# Reshaping a minibinder against a Roseibium universal stress protein

The surface this binder covers, on a universal stress protein from Roseibium, is centered on the exposed edge of a β-strand. A loop and a helix flank the strand on one side, and another helix lies on the other. The binder, a 76-residue miniprotein, lays its own first strand along that edge.

Target sequence, possibly one domain of the protein: MITKILVALDIADEASSEHLLKTASDLSKLHSAELHALMVVPTYRMPLVGSYFEPKDEEAMLRRAKEAFLSFLQDKAPEEQQVKGHIAHGTIYDEINRVAESLGCQLIVLGAHRPELSDYLLGPNAARVVRHARQSVYVVRDDTE

Starting binder: GAILIMKLGDRYILLEFESADLDKKVIVKMKFGKLDEEKFKFKPESEKVLEFKNFKEFIKFFEKLNKAIEEIEKKQ

Predicted starting complex, target first:
């Protein structure tokens, strides 16, 4: 039984994220499930040029990312859809799996960025989510509309 | 389109949808096979076309399938 759905969004691609959010909202309504939206900020790795990167700068970046994400959800989520927003920082596929498990989601909704593939090439993040998830994974491919 | 992916041991079930109109007939190509994680490619071993009156009827099938998978994994 599906009671919680996690949709992973990358708001740098607003059109794709809006489509994915709408798809996840439709699934949420069909299952009468809570809809949770996650954006993962990738782990920042700098070439070592001294150790001058401060936790304060990282916190500010994450706070701004969260503000942008919540604003996106408020603007783009379907009018009657409640969406719980989450931010994580780390390896994209690891954080998706970790958050889905932590929240007790049964379904993970992802986008795919490889159109025109006959062999179901999932991309590295989607494939790694699928491999390690105990949850079902719903991959939304490109729409040609 | 969209693909619903479910894990079954070292293999996967892919449910590929032709269209996402929730109020109309849903045609699903159900594929079973392995995922090549290094190439991120699915290698189908078998497939079958299923048809549902609407997406709600598909959800009933999906719930039964998911429960069956859980029971198989608990016996392992």
């Amino acid at each position: 039984m599906i009671t919680k759905i996690l949709v992973a969004l990358d708001i740098a691609d607003e059109a794709s994220s809006e489509h994915l959010l709408k798809t996840a909202s439709d699934l949420s309504k069909l299952h009468s499930a809570e809809l949770h939206a996650l954006m993962v900020v990738p782990t920042y790795r700098m070439p070592l040029v001294g150790s001058y990167f401060e936790p304060k700068d990282e916190e500010a970046m994450l706070r701004r990312a969260k503000e942008a994400f919540l604003s996106f959800l408020q603007d783009k989520a379907p009018e009657e859809q409640q969406v719980k927003g989450h931010i994580a920082h780390g390896t994209i596929y690891d954080e998706i799996n970790r958050v889905a498990e932590s929240l007790g989601c049964q379904l993970i909704v992802l986008g795919a960025h490889r159109p025109e593939l006959s062999d179901y090439l999932l991309g590295p993040n989607a494939a790694r989510v699928v491999r390690h998830a105990r949850q079902s994974v719903y991959v939304v491919r490109d729409d040609t509309e | 389109g969209a693909i619903l992916i479910m894990k079954l041991g070292d293999r996967y079930i892919l449910l590929e949808f032709e269209s996402a109109d929730l109020d109309k007939k849903v045609i699903v190509k159900m594929k079973f096979g392995k995922l090549d994680e290094e190439k991120f490619k699915f290698k189908p071993e078998s497939e079958k076309v299923l048809e549902f009156k609407n997406f709600k009827e598909f959800i009933k099938f999906f719930e039964k399938l998911n429960k069956a998978i859980e029971e198989i994994e608990k016996k392992q």

At the outset, binder Ile3 and Ile5 form backbone hydrogen bonds with target Val139 and Val137. Other binder strands cover target Tyr120, Leu122 and Val130, while the binder's helix rests against target Leu27, Leu30 and His31.

All structures and effects described here are computed, and none is measured by experiment. Each mutant is made from the reference, meaning the best design so far, and is compared with it. Swapped residues always belong to the binder.

Mutant 1. Gly1 to Asp, Ala2 to Met, Leu4 to Val and Glu16 to Trp together send predicted affinity down. Asp1 gains a salt bridge to target Arg141 but sits near the like charge of target Asp143. Trp16 touches target Leu121, giving up the glutamate's contacts with target Tyr120 and Arg141. Met2 and Val4 still meet target Tyr138, though binder Phe17 no longer does. The loss cannot be assigned to any single swap.

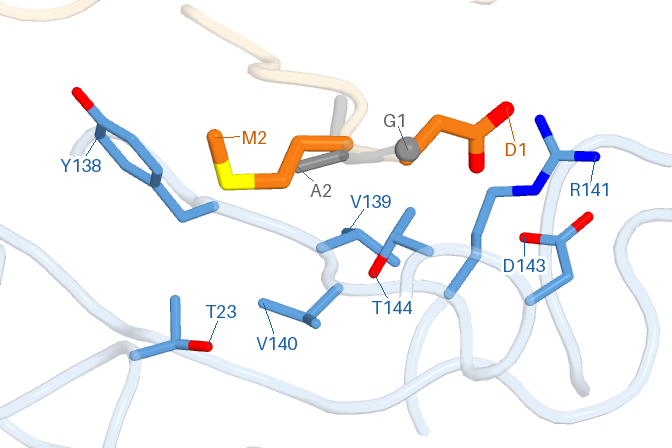
Gly1 to Asp and Ala2 to Met near target Tyr138, Arg141 and Asp143, with old side chains gray, new ones orange and target residues blue. The close-ups each come from a single predicted structure, whose polar contacts are dashed; the text follows the consensus of the predictions, so the two can differ.

Mutant 2. Leu4 to Trp with Phe55 to Leu brings a predicted loss in complex formation. In the reference, Leu4 lies against target Tyr138, and Phe55 against target Leu27 and Leu30. The mutant cannot be placed reliably on the target, so its contacts are unknown. Tryptophan may crowd the strand pairing, or leucine may cover the target helix less well.

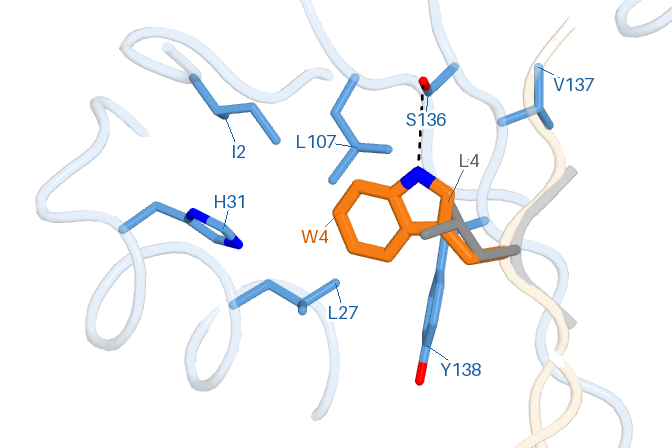
Leu4 to Trp, with target Leu27, Leu107 and Tyr138.

Mutant 3. After Ile3 to Glu and Phe62 to Ile, predicted affinity is greatly reduced. Ile3 normally rests on target Tyr120 and Arg141, and Phe62 on target Ile2, His31 and Ser136. Again no trustworthy arrangement of the complex emerges. Burying a charge in the paired strand could be costly, as could removing an aromatic ring from the helix, and this mutant cannot separate the two.

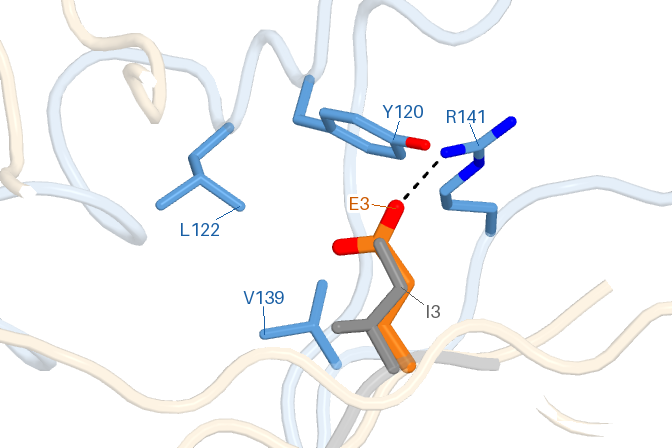
Ile3 to Glu, with target Tyr120, Leu122, Val139 and Arg141.

Mutant 4. Once Glu16 to Arg is made, the modelled interaction stays about as strong as in the reference, which is kept. The glutamate's hydrogen bond to target Tyr120 and salt bridge to target Arg141 disappear. Arg16 sits near the like charge of Arg141 but pairs with target Asp119, as binder Lys31 now does too. With partners of both signs nearby, the gains and losses may cancel.

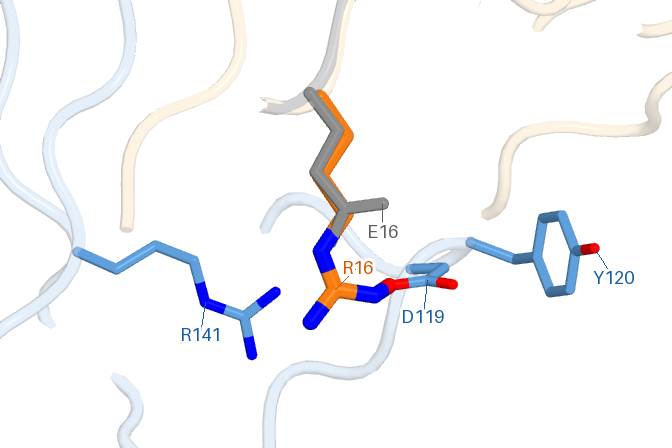
Glu16 to Arg, with target Asp119, Tyr120 and Arg141.

Mutant 5. Given Ile3 to Met and Phe17 to Tyr, the model expects diminished binding. Met3 keeps the backbone pairing and trades contact with target Tyr120 for target Leu122 and Val139. The hydroxyl of Tyr17 adds a hydrogen bond to target Tyr138. These contacts look reasonable and do not explain the decline, so a new hydrogen bond is no guarantee of a better design.

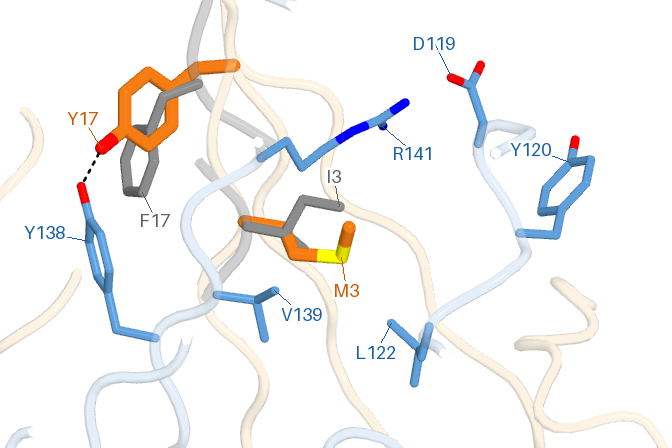
Ile3 to Met and Phe17 to Tyr, with target Tyr120, Leu122, Tyr138 and Val139.

Mutant 6. The Lys7 to Pro variant looks, in the prediction, like a better binder than the reference. Lysine donates a hydrogen bond to the backbone of target Arg131, whereas proline nestles against target Arg134 and Gln135. Its rigid ring may steady the end of the binder strand, and it removes a positive charge from an arginine-rich neighborhood. This mutant becomes the reference.

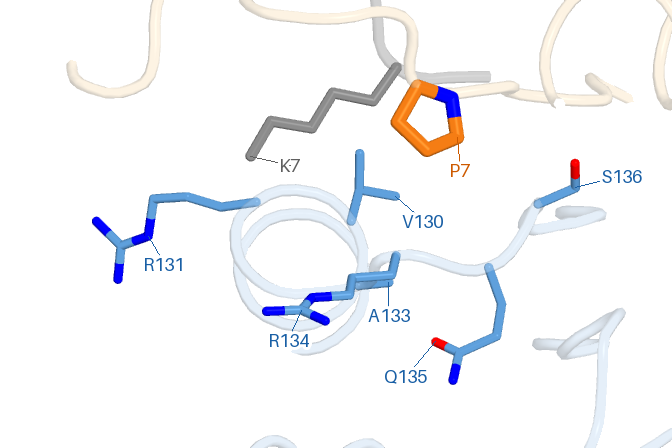
Lys7 to Pro, with target Arg131, Arg134 and Gln135.

Mutant 7. Glu63 to Arg moves predicted affinity down. In the current reference, Glu63 lies against target His31 and hydrogen-bonds to it. Arginine abandons the histidine and bonds to the backbone of target Leu30. A carboxylate, which can accept a hydrogen bond from the histidine ring, appears to suit this spot better.

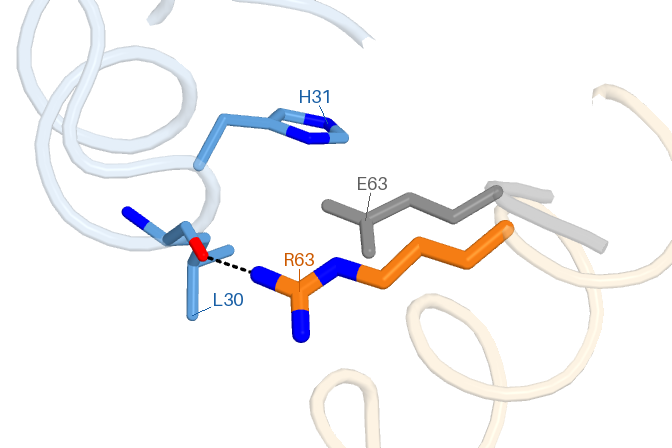
Glu63 to Arg, with target Leu30 and His31.

Mutant 8. Met6 to Lys causes a large predicted loss in complex formation. Either side chain only grazes target Ser136, so the direct contacts say little. Elsewhere, binder Glu37 loses its salt bridge to target Arg131, and binder Phe62 leaves target His31. Methionine may support the binder's own packing, which a charge could disturb enough to shift distant contacts.

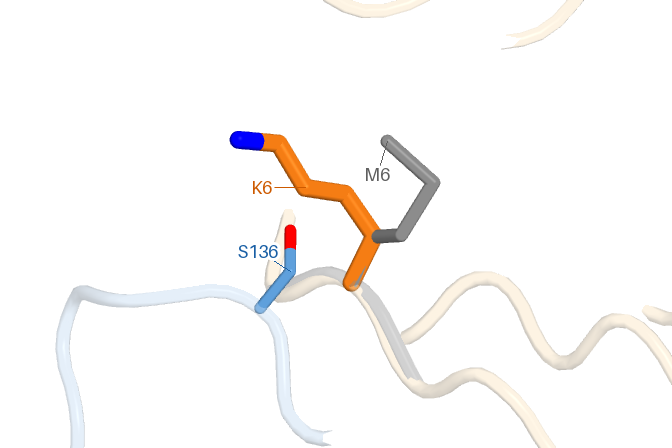
Met6 to Lys, with target Ser136.

Mutant 9. With Ile3 to Leu and Ile5 to Phe, predicted affinity is improved. Both positions keep their backbone pairing. Leu3 still meets target Arg141 and now reaches target Leu121. Phe5 retains the isoleucine's contacts with target Leu122 and Val130 and extends to target Leu121 and Val139. The ring plausibly fills this hydrophobic patch more completely, although the two swaps are not tested apart. Both enter the reference.

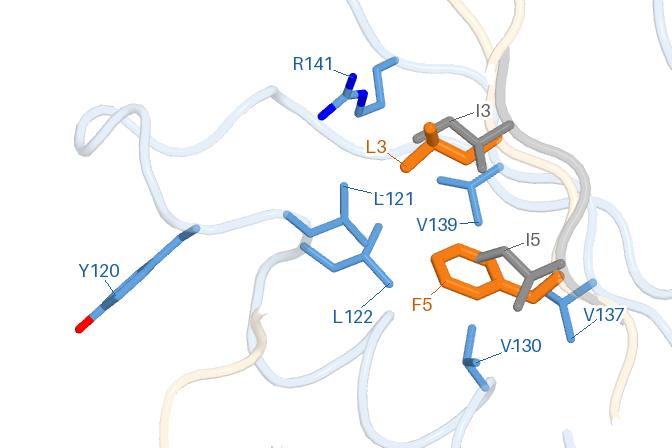
Ile3 to Leu and Ile5 to Phe, with target Leu121, Leu122, Val130 and Val139.

Mutant 10. Once Leu35 to Phe is made, the predicted interaction is undermined. The leucine only brushes target Val130, while phenylalanine reaches target Leu122 and Ala127. Binder Leu14, Glu16 and Lys31 pick up contacts with target Tyr120, but binder Leu3 and Phe5 both lose target Leu121. In these surroundings, the added bulk seems to rearrange the target loop unfavorably.

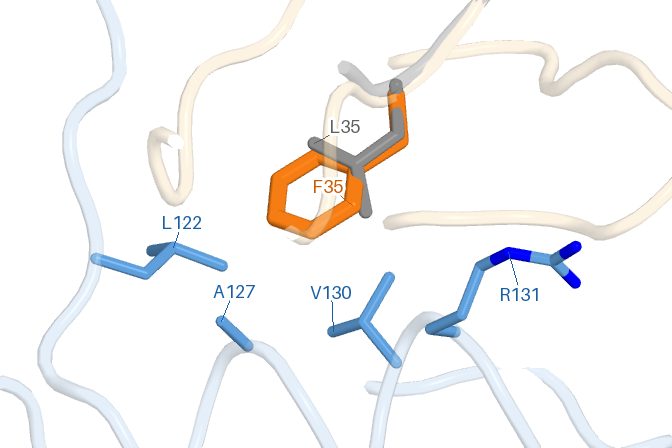
Leu35 to Phe, with target Leu122, Ala127 and Val130.

Mutant 11. Given Phe40 to Ala, the model expects essentially unaltered binding, and the reference stands. The ring's contact with target Ala127 gives way to a methyl group against target Leu122, and the backbone hydrogen bond to target Leu121 survives. This position probably contributes more through its backbone than through its side chain.

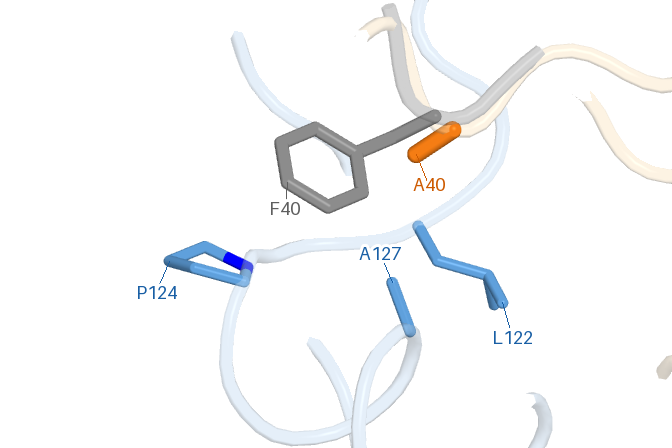
Phe40 to Ala, with target Leu122, Pro124 and Ala127.

Mutant 12. The Phe5 to Val variant is predicted to be a worse binder than the reference. Valine preserves the pairing with target Val137 and still touches target Val130, but falls short of target Leu121, Leu122 and Val139. Binder Leu14 moves onto Leu121 without making up the difference. This single swap supports the idea that position 5 needs a large hydrophobic side chain.

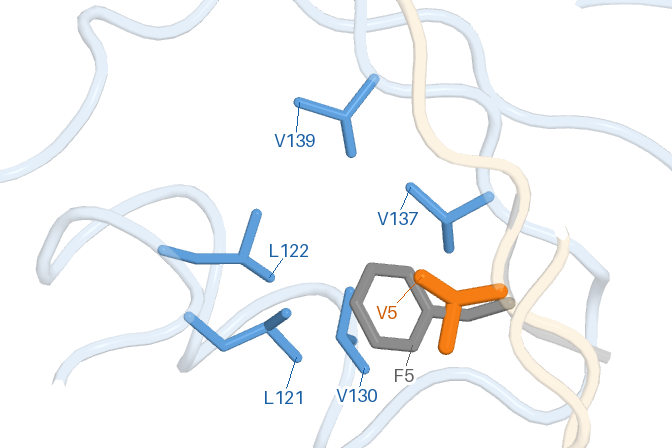
Phe5 to Val, with target Leu121, Leu122, Val130 and Val139.

Mutant 13. Ala2 to Asn sends predicted affinity up. Alanine simply touches target Tyr138. Asparagine hydrogen-bonds to that tyrosine and to the backbone of target Arg141, and also lies against target Val140. Binder Gly1 alters its hydrogen bond to Arg141, and binder Tyr12 gains one to the backbone of target Arg131. An amide can both donate and accept, which likely suits the polar groups at this end of the strand. Asn2 is carried forward.

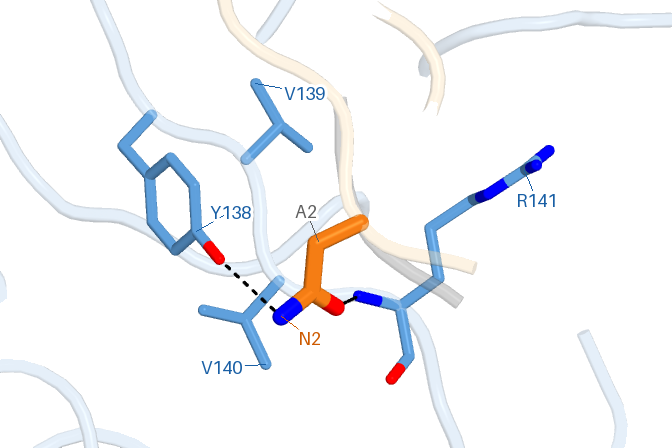
Ala2 to Asn, with target Tyr138, Val140 and Arg141.

Mutant 14. Ile59 to Val makes no real difference to predicted complex formation, so Ile59 stays. Valine touches target Leu30 and His31 just as isoleucine does, and small gains and losses appear elsewhere. The extra carbon of isoleucine seems dispensable here.

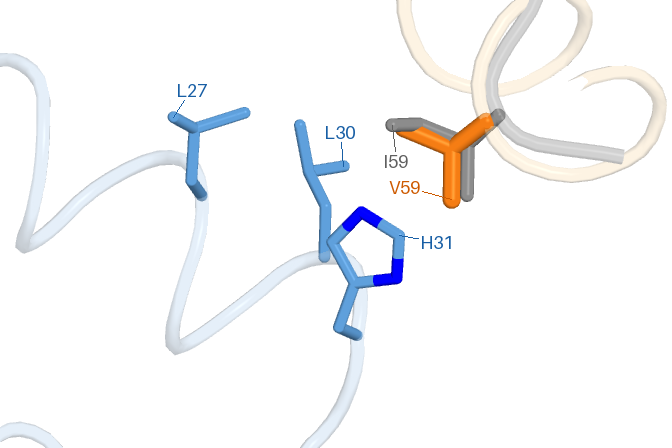
Ile59 to Val, with target Leu27, Leu30 and His31.

Mutant 15. After Leu4 to Phe, predicted affinity is sharply reduced. The ring keeps the contact with target Tyr138 and also reaches target Leu107, while binder Tyr12 loses its hydrogen bond to target Arg131. Position 4 lies between the residues that pair with the target strand, so extra bulk may strain that pairing. This would also fit mutant 2, with tryptophan here, although that design carries a second swap.

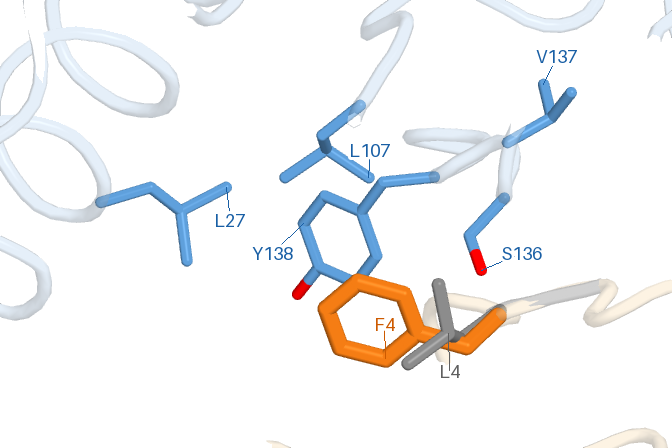
Leu4 to Phe, with target Leu27, Leu107 and Tyr138.

Mutant 16. Once Leu35 to Phe, Phe40 to Ala, Phe55 to Met and Asn66 to Leu are made together, the modelled interaction is strengthened, and all four are adopted. Phe35 spans target Leu122, Ala127 and Val130. Ala40 keeps its backbone bond but gives up the ring's contacts with target Tyr120, Pro124 and Ala127. Met55 holds target Leu30 without Leu27, and Leu66 settles on target Ile2, which asparagine scarcely reached. Binder Glu37 loses its salt bridge to target Arg131 and moves against target Ala127 and Arg128.

Earlier, Phe35 alone was unfavorable and Ala40 alone was neutral. Shrinking residue 40 may make room for the ring at 35, since both rings reach target Ala127, but the helix swaps could also account for the gain.

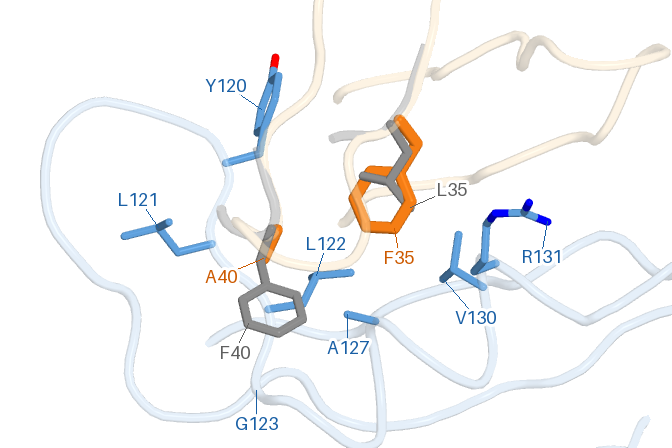
Leu35 to Phe and Phe40 to Ala, with target Leu121, Leu122, Ala127 and Val130.

Mutant 17. Given Asn2 to Ile, the model expects diminished binding. Isoleucine still touches target Tyr138, but its side chain cannot hydrogen-bond to that residue or to the backbone of target Arg141, and the contact with target Val140 is gone. Together with mutant 13, this suggests that position 2 benefits from polar bonding more than from hydrophobic bulk.

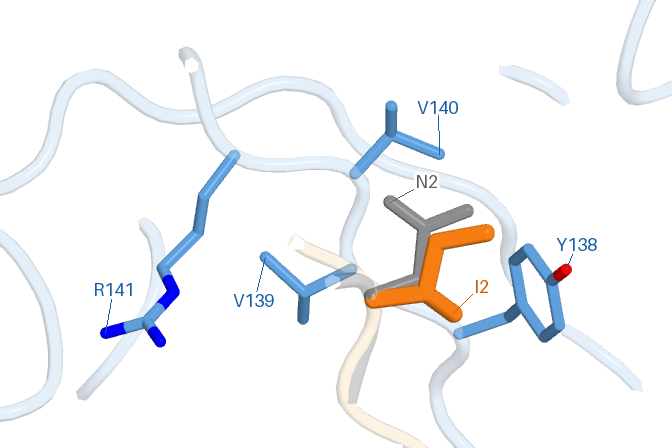
Asn2 to Ile, with target Tyr138, Val140 and Arg141.

Mutant 18. The Lys25 to Tyr variant is predicted to bind neither better nor worse than the reference, which is retained. Neither side chain makes a lasting contact from this loop, which probably explains why so different a residue is tolerated.

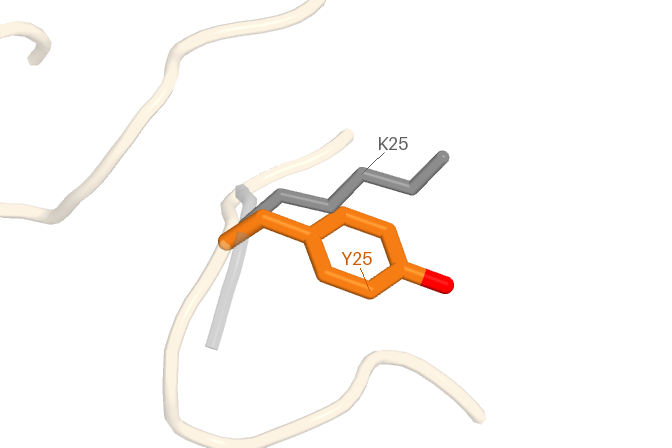
Lys25 to Tyr, with no target residue close enough to be drawn.

Mutant 19. Leu14 to Asn moves predicted affinity down. Neither residue touches the target consistently, and several contacts even appear elsewhere, including a salt bridge from binder Glu16 to target Arg141, while binder Glu37 leaves target Ala127. The contacts offer no clear explanation. Asparagine is a poor strand former and may unsettle the binder's sheet.

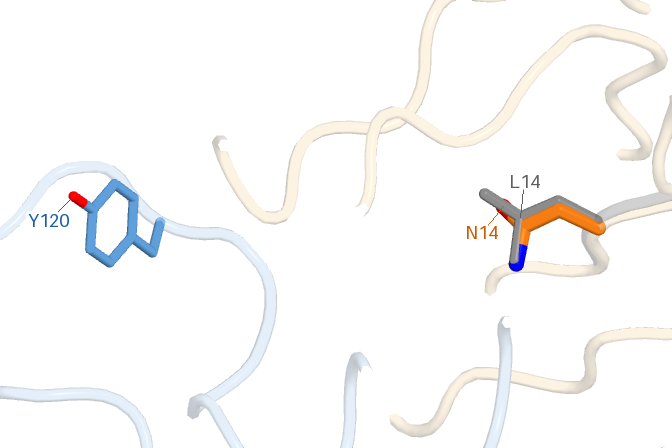
Leu14 to Asn, with target Tyr120.

The best design overall is mutant 16, which is predicted to bind far better than the start and has a confidently modelled interface. It carries Ala2 to Asn, Ile3 to Leu, Ile5 to Phe, Lys7 to Pro, Leu35 to Phe, Phe40 to Ala, Phe55 to Met and Asn66 to Leu.

Final binder: GNLLFMPLGDRYILLEFESADLDKKVIVKMKFGKFDEEKAKFKPESEKVLEFKNMKEFIKFFEKLLKAIEEIEKKQ

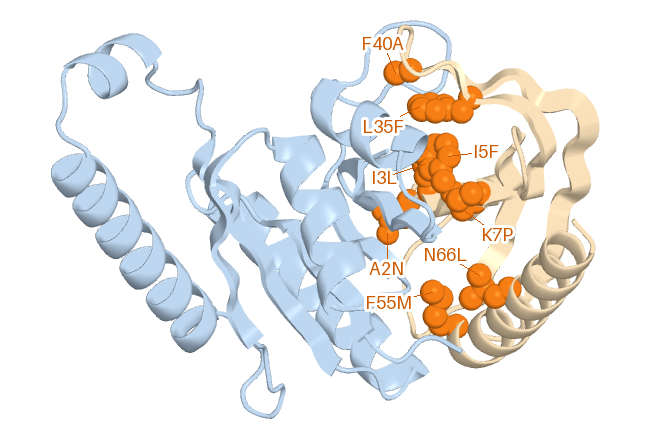
The whole final complex, with the target pale blue, the binder pale orange and side chains that differ from the start as orange spheres.

For this target, the predictions favor a binder strand whose positions 3 and 5 pair with target Val139 and Val137. Along it, they favor asparagine at 2 to bond with target Tyr138 and Arg141, leucine at 3 and 4, a large hydrophobic ring at 5 over target Leu122, Val130 and Val139, and proline at 7 beside target Gln135. Binder position 40 bonds to the target loop through its backbone and can be small. Phenylalanine at 35 is favored only in the combination that includes Ala40.

On the binder's helix, the favored design sets hydrophobic residues at 55, 59, 62 and 66 against target Ile2, Leu30 and His31, with Glu63 bonding to the histidine. Binder positions 16, 25 and 59 tolerate the single swaps tried.

The predictions argue most strongly against phenylalanine at binder position 4 and lysine at 6. They also disfavor isoleucine at 2, valine at 5, asparagine at 14 and arginine at 63. Glutamate at 3 is suspect, though never tested alone. Met6 and Leu14 are worth keeping even though they have little direct contact with the target.